# Reading a nanobody interface, one side chain at a time

The target is a bacterial putative zinc ribbon domain-containing protein.

Target sequence: MPKGPFCQSCGMPLNKPEDFGTDEKGLHINDYCQYCYKDGQFTEPKITKEQMIEKVSPMIAEKMGMSAQEAKKITEDSVPNLKRWSDQCCGHCG

Starting nanobody, numbered sequentially along the chain: QVQLQESGGGLVQAGGSLRLSCAASGITISTAFAAWYRQTPGKQRERIAIISRFGVTLYVDSVKGRFTISRDDAKNTMYLQMNSLIPEDTAVYYCNLAQVLFDSPREFWGRGTQVTVSS

Predicted starting complex, target first:
């Protein structure tokens, strides 16, 4: 999975300095966008990856002119692989 | 400046294969959705294949199983492998990159390459 320049929480491209999120010192970070990560914290720390898929999928459908089902397939096959949602330790980690 | 250049089109007999290439400059192809469109005279341009920046692919039914979109990030190039071609595949093929941004999407288009499938 490429690490950037795109948000590792929602998958949106990071093209301009203002697109990037910020650390606790207000400095831009590379992994997350301004809408997902601000001042060193996720803006929605309790959102699940399933909820993120449901949030992003309609936006992709509209912007790319594809059906809701197509956008959901792309989002379901993309979002779980982003750094925020990846499970480095599987279900039987030990 | 963003430029997209298609190559690999031409004349081919039915049942044959072609591989189209789209080389990008001025934009990193992996930051965008990459797609192939085709257009026949008098008809609207149709998106026939798309690959997301994470490698998820979608195809229209008329090309599923015959066409494969792929991307080589090191070469900043996307491809369309077209197998089992039929005369109905005759069209101008365009590559397209679309960045889904928080504001408005940014789209970029190639000039197109002709594919002609003879019976």
């Amino acid at each position: 999975m490429p690490k950037g320049p795109f948000c590792q929480s929602c998958g949106m491209p990071l093209n301009k300095p203002e697109d990037f999120g910020t650390d606790e010192k207000g400095l831009h970070i590379n992994d997350y966008c301004q809408y997902c990560y601000k001042d060193g914290q996720f803006t929605e720390p309790k959102i699940t990856k399933e909820q993120m898929i449901e949030k992003v999928s309609p936006m992709i459908a509209e912007k790319m002119g594809m059906s809701a089902q197509e956008a959901k397939k792309i989002t379901e096959d993309s979002v779980p692989n982003l750094k925020r949602w990846s499970d480095q330790c599987c279900g039987h980690c030990g | 400046q963003v430029q997209l250049q298609e190559s690999g089109g031409g004349l081919v007999q039915a049942g044959g294969s072609l591989r189209l290439s789209c080389a990008a400059s001025g934009i990193t192809i992996s930051t965008a959705f990459a797609a192939w469109y085709r257009q026949t005279p008098g008809k609207q341009r149709e998106r026939i294949a798309i690959i997301s920046r994470f490698g998820v692919t979608l195809y229209v039914d008329s090309v599923k199983g015959r066409f494969t979109i792929s991307r080589d990030d090191a070469k900043n190039t996307m491809y369309l492998q077209m197998n089992s071609l039929i005369p109905e595949d005759t069209a101008v093929y365009y590559c397209n990159l679309a960045q889904v941004l928080f504001d408005s999407p940014r789209e970029f288009w190639g000039r197109g390459t002709q594919v002609t499938v003879s019976s």

Every structure and binding outcome here comes from computation, and none from experiment.

## The three CDR loops

Problem: The first variant carries F33I in CDR1, where the phenylalanine rests against the target's helical residues I60, M64 and I74. After this mutation, does the nanobody bind more or less avidly?

Solution: Less avidly, the prediction says, so the starting design remains our baseline. The variant has no reliable placement on the target. Isoleucine is hydrophobic too, but it may lack the reach to span these side chains.

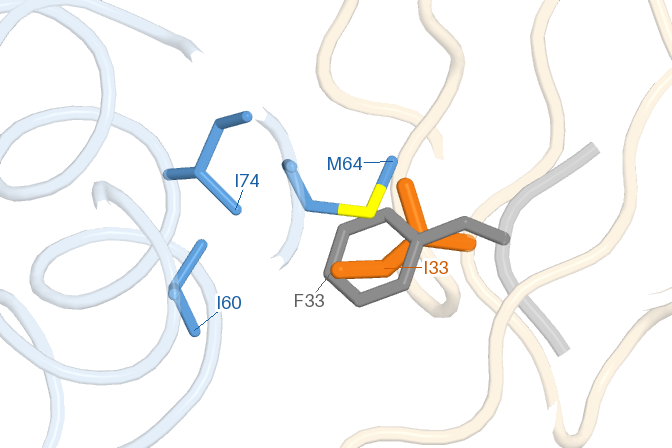
F33I beside I60, M64 and I74, with the old side chain gray, the new one orange and the target's residues blue. Each close-up shows one of several predicted models, with close polar atoms joined by dashes; some don't hold up in repeat predictions, and the text doesn't count them.

Problem: In CDR2, F54 lies against the target's F6, S78 and L82. Should we expect F54L to boost binding?

Solution: No, expect a steep decline, with no trustworthy model of the complex. Leucine keeps the nonpolar character and gives up the ring, which suggests that a broad aromatic face matters beside the target's F6.

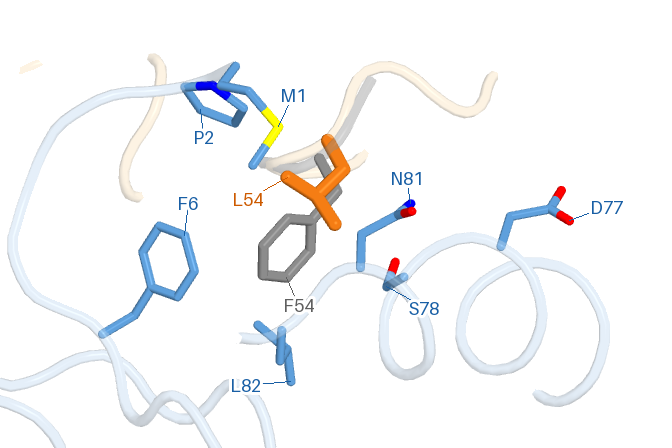
F54L with target residues including F6, S78, N81 and L82.

Problem: L58 of CDR2 leans on the target's E70, K73 and I74. What would you expect L58R to do to the strength of binding, if anything?

Solution: Weaken it greatly, by the computation. One might imagine a salt bridge to E70, but no dependable structure emerges to support one. Arginine perhaps sacrifices leucine's fit against I74 while bringing a positive charge close to K73.

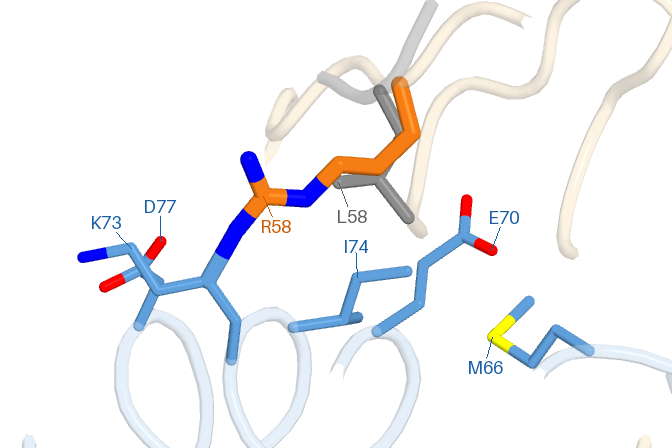
L58R near the target's E70, K73, I74 and D77.

Problem: V100, in CDR3, sits among the target's M12, K63 and M64. After V100Q, is the target held more or less tightly?

Solution: Less tightly, as modelled. Where the glutamine would sit is uncertain. Methionines and the hydrocarbon stem of a lysine make largely nonpolar surroundings, which probably offer an amide little in return for the water it sheds.

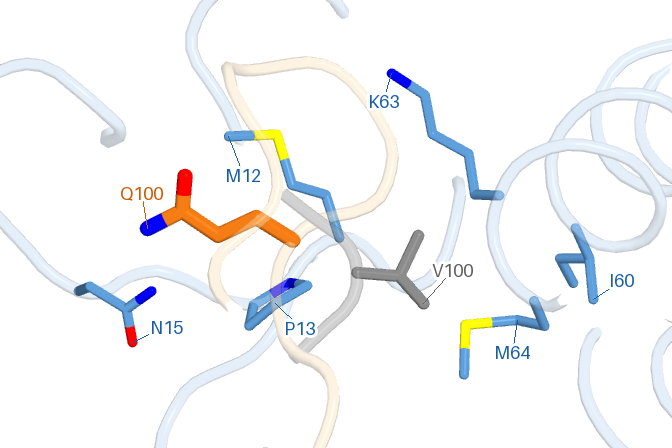
V100Q among target residues including M12, K63 and M64.

Problem: Back in CDR2, R53 touches the target's F6 and hydrogen bonds to the backbone of its G11, both loop residues. Should R53K improve binding?

Solution: No, a decline is predicted, and the new contacts cannot be read with confidence. Since lysine preserves the charge, the likely loss is arginine's flat guanidinium group, which can lie against a ring while donating hydrogen bonds.

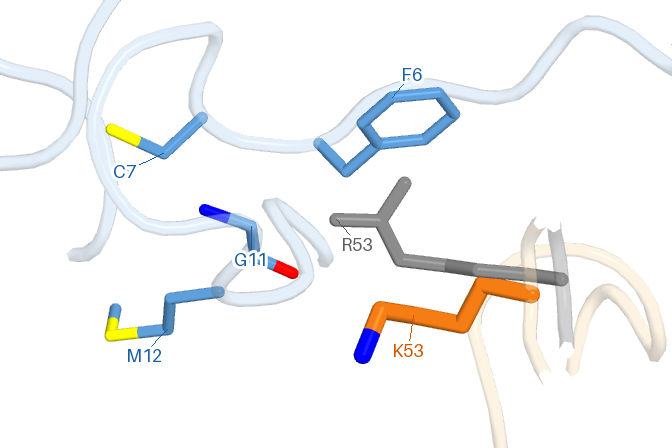
R53K beside the target's F6, C7, G11 and M12.

## CDR1 and CDR2 against the target's helices and loops

Problem: S52 of CDR2 only grazes the target's I74 and S78. Tell me what you would expect S52Y to do to binding, if anything.

Solution: It is predicted to strengthen it, and this variant becomes the baseline. The tyrosine settles against both I74 and S78. Its ring appears to fill space along the helix that serine leaves empty, turning a glancing contact into a substantial one.

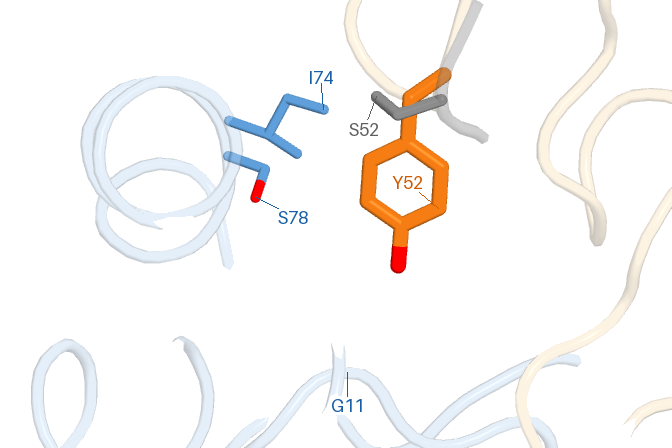
S52Y with the target's G11, I74 and S78.

Problem: With Y52 carried forward, the binder's F33 still meets the target's I60, M64 and I74. After F33S, does the nanobody bind more or less avidly?

Solution: Far less avidly, the model indicates, and it finds no convincing bound arrangement. Serine is small and polar, so it presumably leaves uncovered a hydrophobic patch that even isoleucine serves less well than phenylalanine.

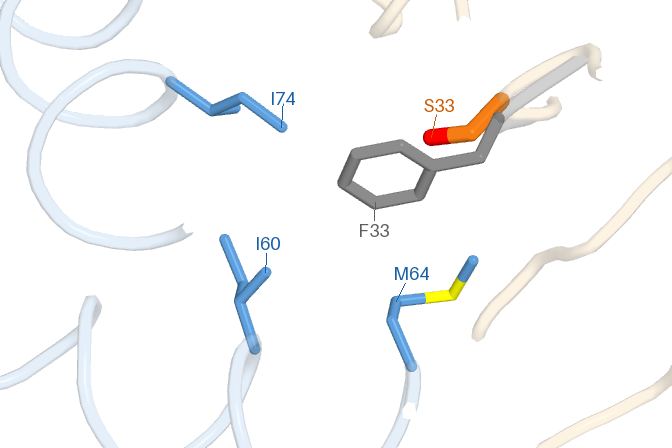
F33S laid onto the baseline's pose, with the target's I60, M64 and I74.

Problem: In this baseline, the binder's F54 contacts the target's N81 as well as F6, S78 and L82. Should we expect F54L to help now that Y52 is nearby?

Solution: No, expect a large drop, again without a reliable structure. The same result in both backgrounds suggests that the ring at 52 cannot stand in for the ring at 54, even though both touch S78.

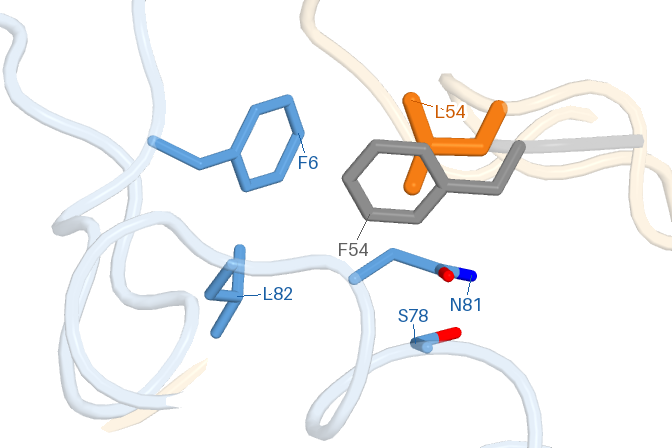
F54L in the Y52 background, beside the target's F6, S78, N81 and L82.

Problem: The binder's V56, in CDR2, rests on the target helix at I74 and D77. What might V56Y do to the strength of binding?

Solution: The prediction is that it weakens it sharply. The tyrosine's contacts are unresolved, but crowding is a plausible cause. Valine already reaches the helix, so there may be no spare room like that at position 52.

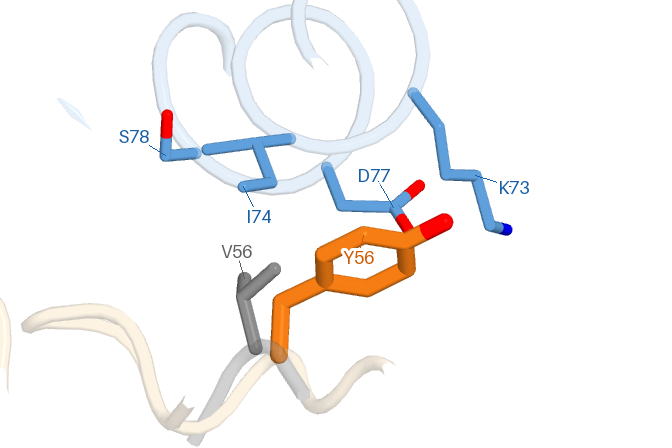
V56Y laid onto the baseline's pose, with the target's K73, I74, D77 and S78.

Problem: The binder's R53 now lies against both F6 and G11 of the target and keeps its hydrogen bond to the G11 backbone. After R53I, is binding tighter or looser?

Solution: Much looser, by prediction, with no clear docking position. Isoleucine's side chain cannot donate a hydrogen bond and is much shorter than arginine's, so the link to this target loop is probably lost.

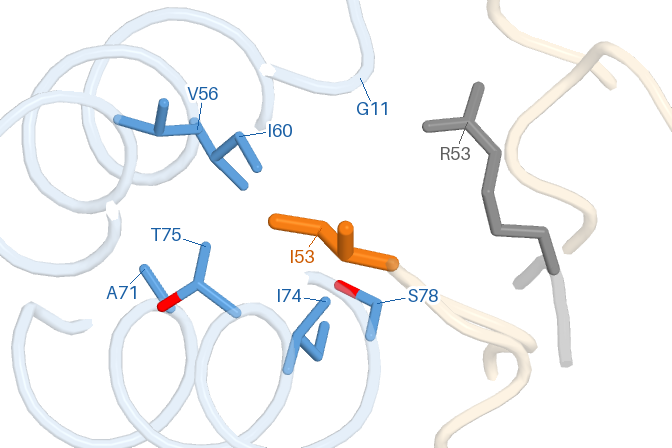
R53I laid onto the baseline's pose, with target residues including G11, I60, I74 and S78.

Problem: Stay with that arginine and its hold on the target's F6 and G11. Should we expect R53P to boost binding?

Solution: No, a severe decline is expected, and the complex cannot be placed with any assurance. Proline likewise offers no donor for G11. It also restricts the backbone and might reshape CDR2, though the isoleucine variant shows that a large loss needs no proline.

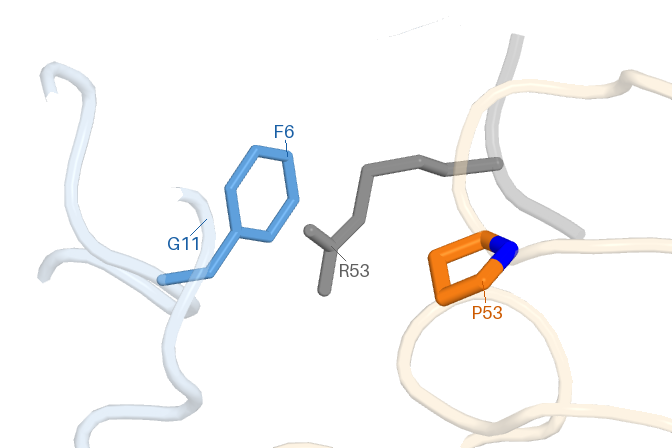
R53P laid onto the baseline's pose, beside the target's F6 and G11.

Problem: The binder's F33 covers the target's I60, M64 and I74, sharing I74 with its own Y52. What would you expect F33I to do in this setting?

Solution: Weaken binding greatly, according to the model, which yields no credible pose. Tyrosine's added contact with I74 evidently does not compensate. Together with the serine variant, this suggests that position 33 needs size as well as hydrophobicity.

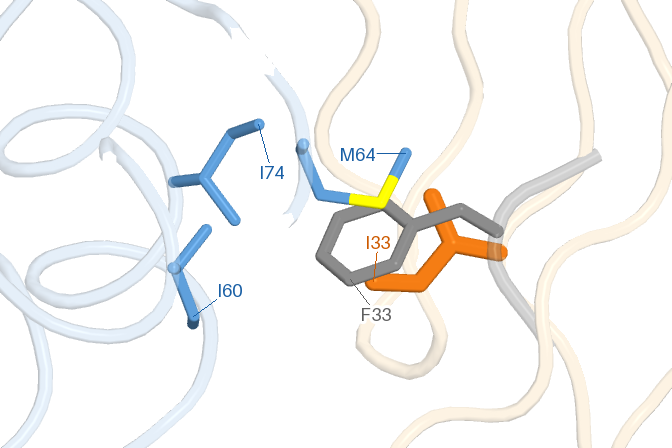
F33I laid onto the Y52 baseline's pose, with the target's I60, M64 and I74.

## The helical face from the target's E70 to S78

Problem: The binder's L58 touches the target's E70, K73 and I74. After L58F, does the nanobody bind more or less avidly?

Solution: Less avidly, as computed. Phenylalanine keeps only the contact with E70, and a new one elsewhere, between the binder's P105 and the target's K63, does not make up the difference. Leucine's compact, branched shape seems to suit this helix better than either a ring or a long charged chain.

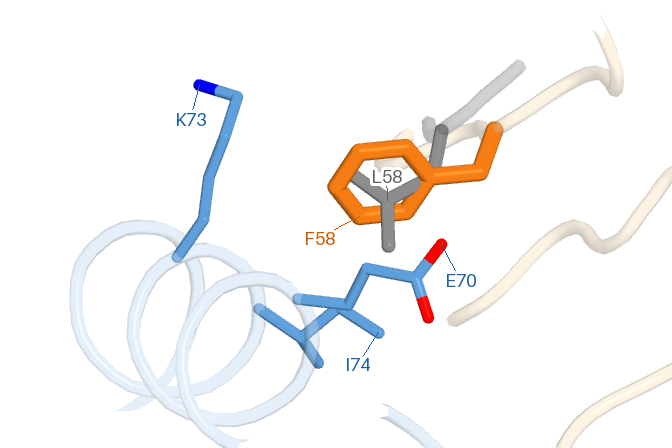
L58F against the target's E70, K73 and I74.

Problem: Return to the binder's V56, lying on the target's I74 and D77. Should V56H give binding a lift?

Solution: No, expect a heavy fall. Histidine could in principle hydrogen bond to D77, but there is no dependable structure in which to check. As with tyrosine, a ring may fit poorly where valine sits comfortably.

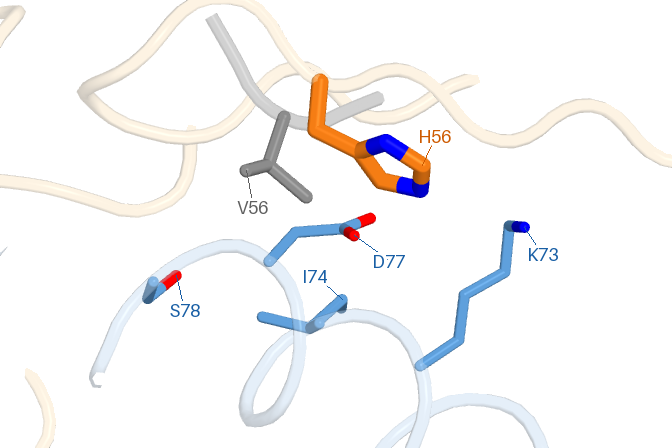
V56H near the target's K73, I74, D77 and S78.

Problem: V56N puts a polar group closer to valine's size at the same spot, facing the target's I74 and D77. What do you suppose it does to binding, if anything?

Solution: It weakens predicted binding a great deal. Asparagine touches D77 but loses I74, and its CDR2 neighbours change partners. Y52 leaves the target's S78 to contact and hydrogen bond with D77, R53 gains a hydrogen bond to S78, and F54 loses S78 and L82. The new polar bonds apparently cannot repay the lost packing, so position 56 seems to need a side chain both small and nonpolar.

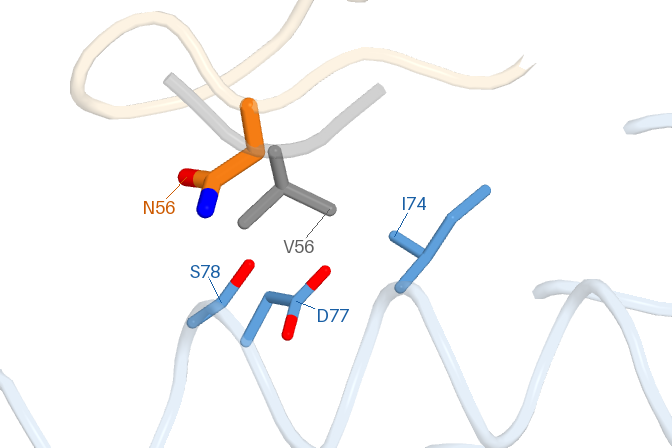
V56N beside the target's I74, D77 and S78.

## The target's loops around G11 and Y35

Problem: The baseline still carries only S52Y. Its F102, in CDR3, lies against the target's M12 and Y35. After F102Y, is the target bound more or less avidly?

Solution: More avidly, the prediction says, and Y102 joins Y52 in the baseline. Tyrosine keeps both contacts and also reaches the target's C10 and M59. No hydrogen bond is seen for its hydroxyl, so the gain may come from a somewhat fuller fit.

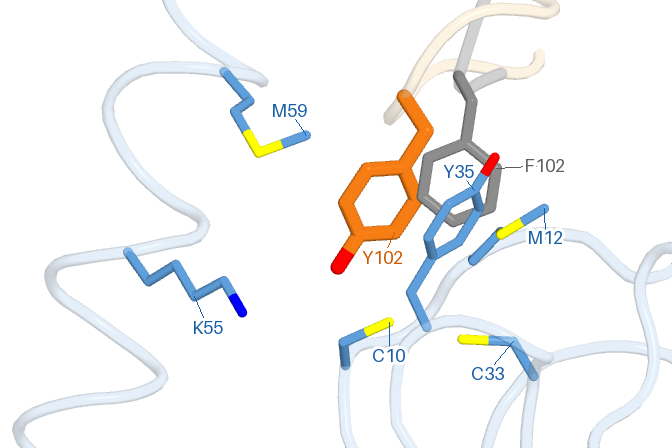
F102Y among target residues including C10, M12, Y35 and M59.

Problem: The binder's Y102 now touches the target's C10, M12, Y35 and M59. Should we expect Y102M to boost binding?

Solution: Yes, a boost is predicted, and M102 enters the baseline. Methionine trades those contacts for the target's P13, while the neighbouring binder residue L101 gains the target's I60. The contacts at 102 alone do not explain the improvement. Possibly a flexible side chain lets CDR3 settle so that L101 reaches further into the hydrophobic patch.

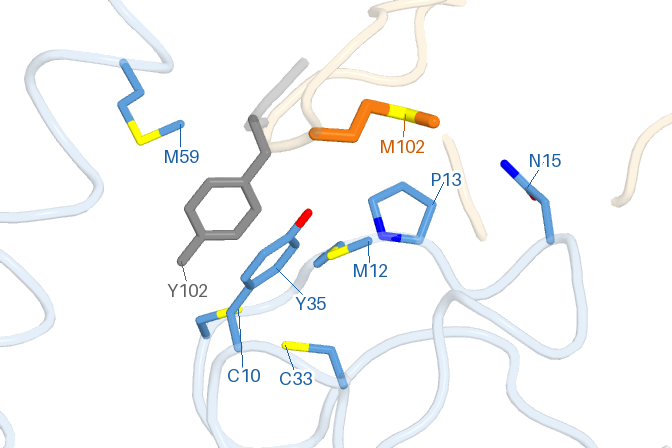
Y102M with target residues including C10, M12, P13, Y35 and M59.

Problem: With Y52 and M102 in place, the binder's R53 still contacts the target's F6 and G11 and bonds to the G11 backbone. What would you expect R53I to do here?

Solution: Weaken binding severely, in the model, so the arginine stays. No reliable complex is obtained. The change in CDR3 apparently cannot replace arginine's hold on the target loop.

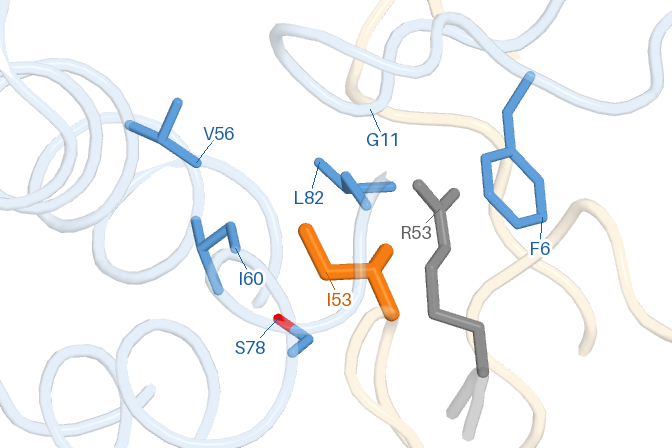
R53I laid onto the pose of the baseline carrying Y52 and M102, with target residues including F6, G11 and S78.

## The interface as a whole

The best design carries S52Y and F102M, the latter reached by way of tyrosine. It is predicted to bind far better than the starting nanobody, and its interface is modelled with confidence.

Final sequence: QVQLQESGGGLVQAGGSLRLSCAASGITISTAFAAWYRQTPGKQRERIAIIYRFGVTLYVDSVKGRFTISRDDAKNTMYLQMNSLIPEDTAVYYCNLAQVLMDSPREFWGRGTQVTVSS

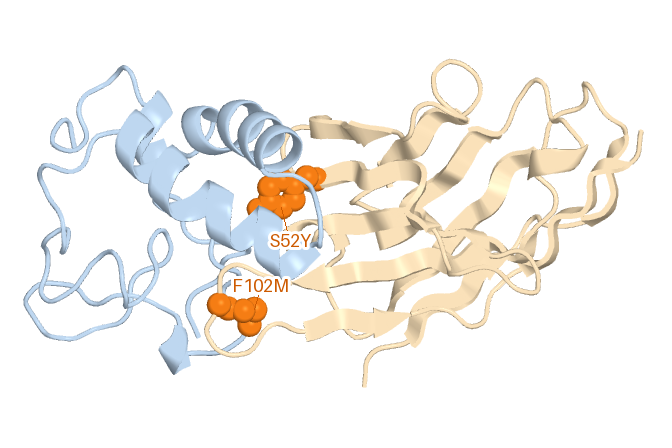
The final complex, with the target pale blue, the binder pale orange and the side chains changed by S52Y and F102M as orange spheres.

What does this target want from a binder? The predictions favor well-fitted, largely nonpolar cover for its helices. That means phenylalanine at binder position 33, over the target's I60, M64 and I74, and tyrosine at 52, against I74 and S78. Another phenylalanine, at 54, bridges the target's F6 to S78, N81 and L82. Beside these rings, compact aliphatic side chains do best: valine at 56 and leucine at 58, both touching I74.

At the target's loops, the predictions favor arginine at binder position 53, bonded to the G11 backbone. In CDR3 they prefer valine to glutamine at 100, against the target's K63 and M64, and methionine to either ring tried at 102, beside P13. Between them, L101 nestles against the target's G11, V56, M59 and I60. Modelled hydrogen bonds also join the binder's R47, Q99 and D103 to the target's M64 backbone, N15 and Y35 respectively, though no variant tests these residues or L101.

The predictions argue against shrinking the rings at 33 and 54, placing bulky or polar groups at 56, putting arginine or phenylalanine at 58, and replacing R53, even with another positive charge. Along the helix, they favor added bulk where the original side chain falls short of the target, and disfavor it where a compact one already fits.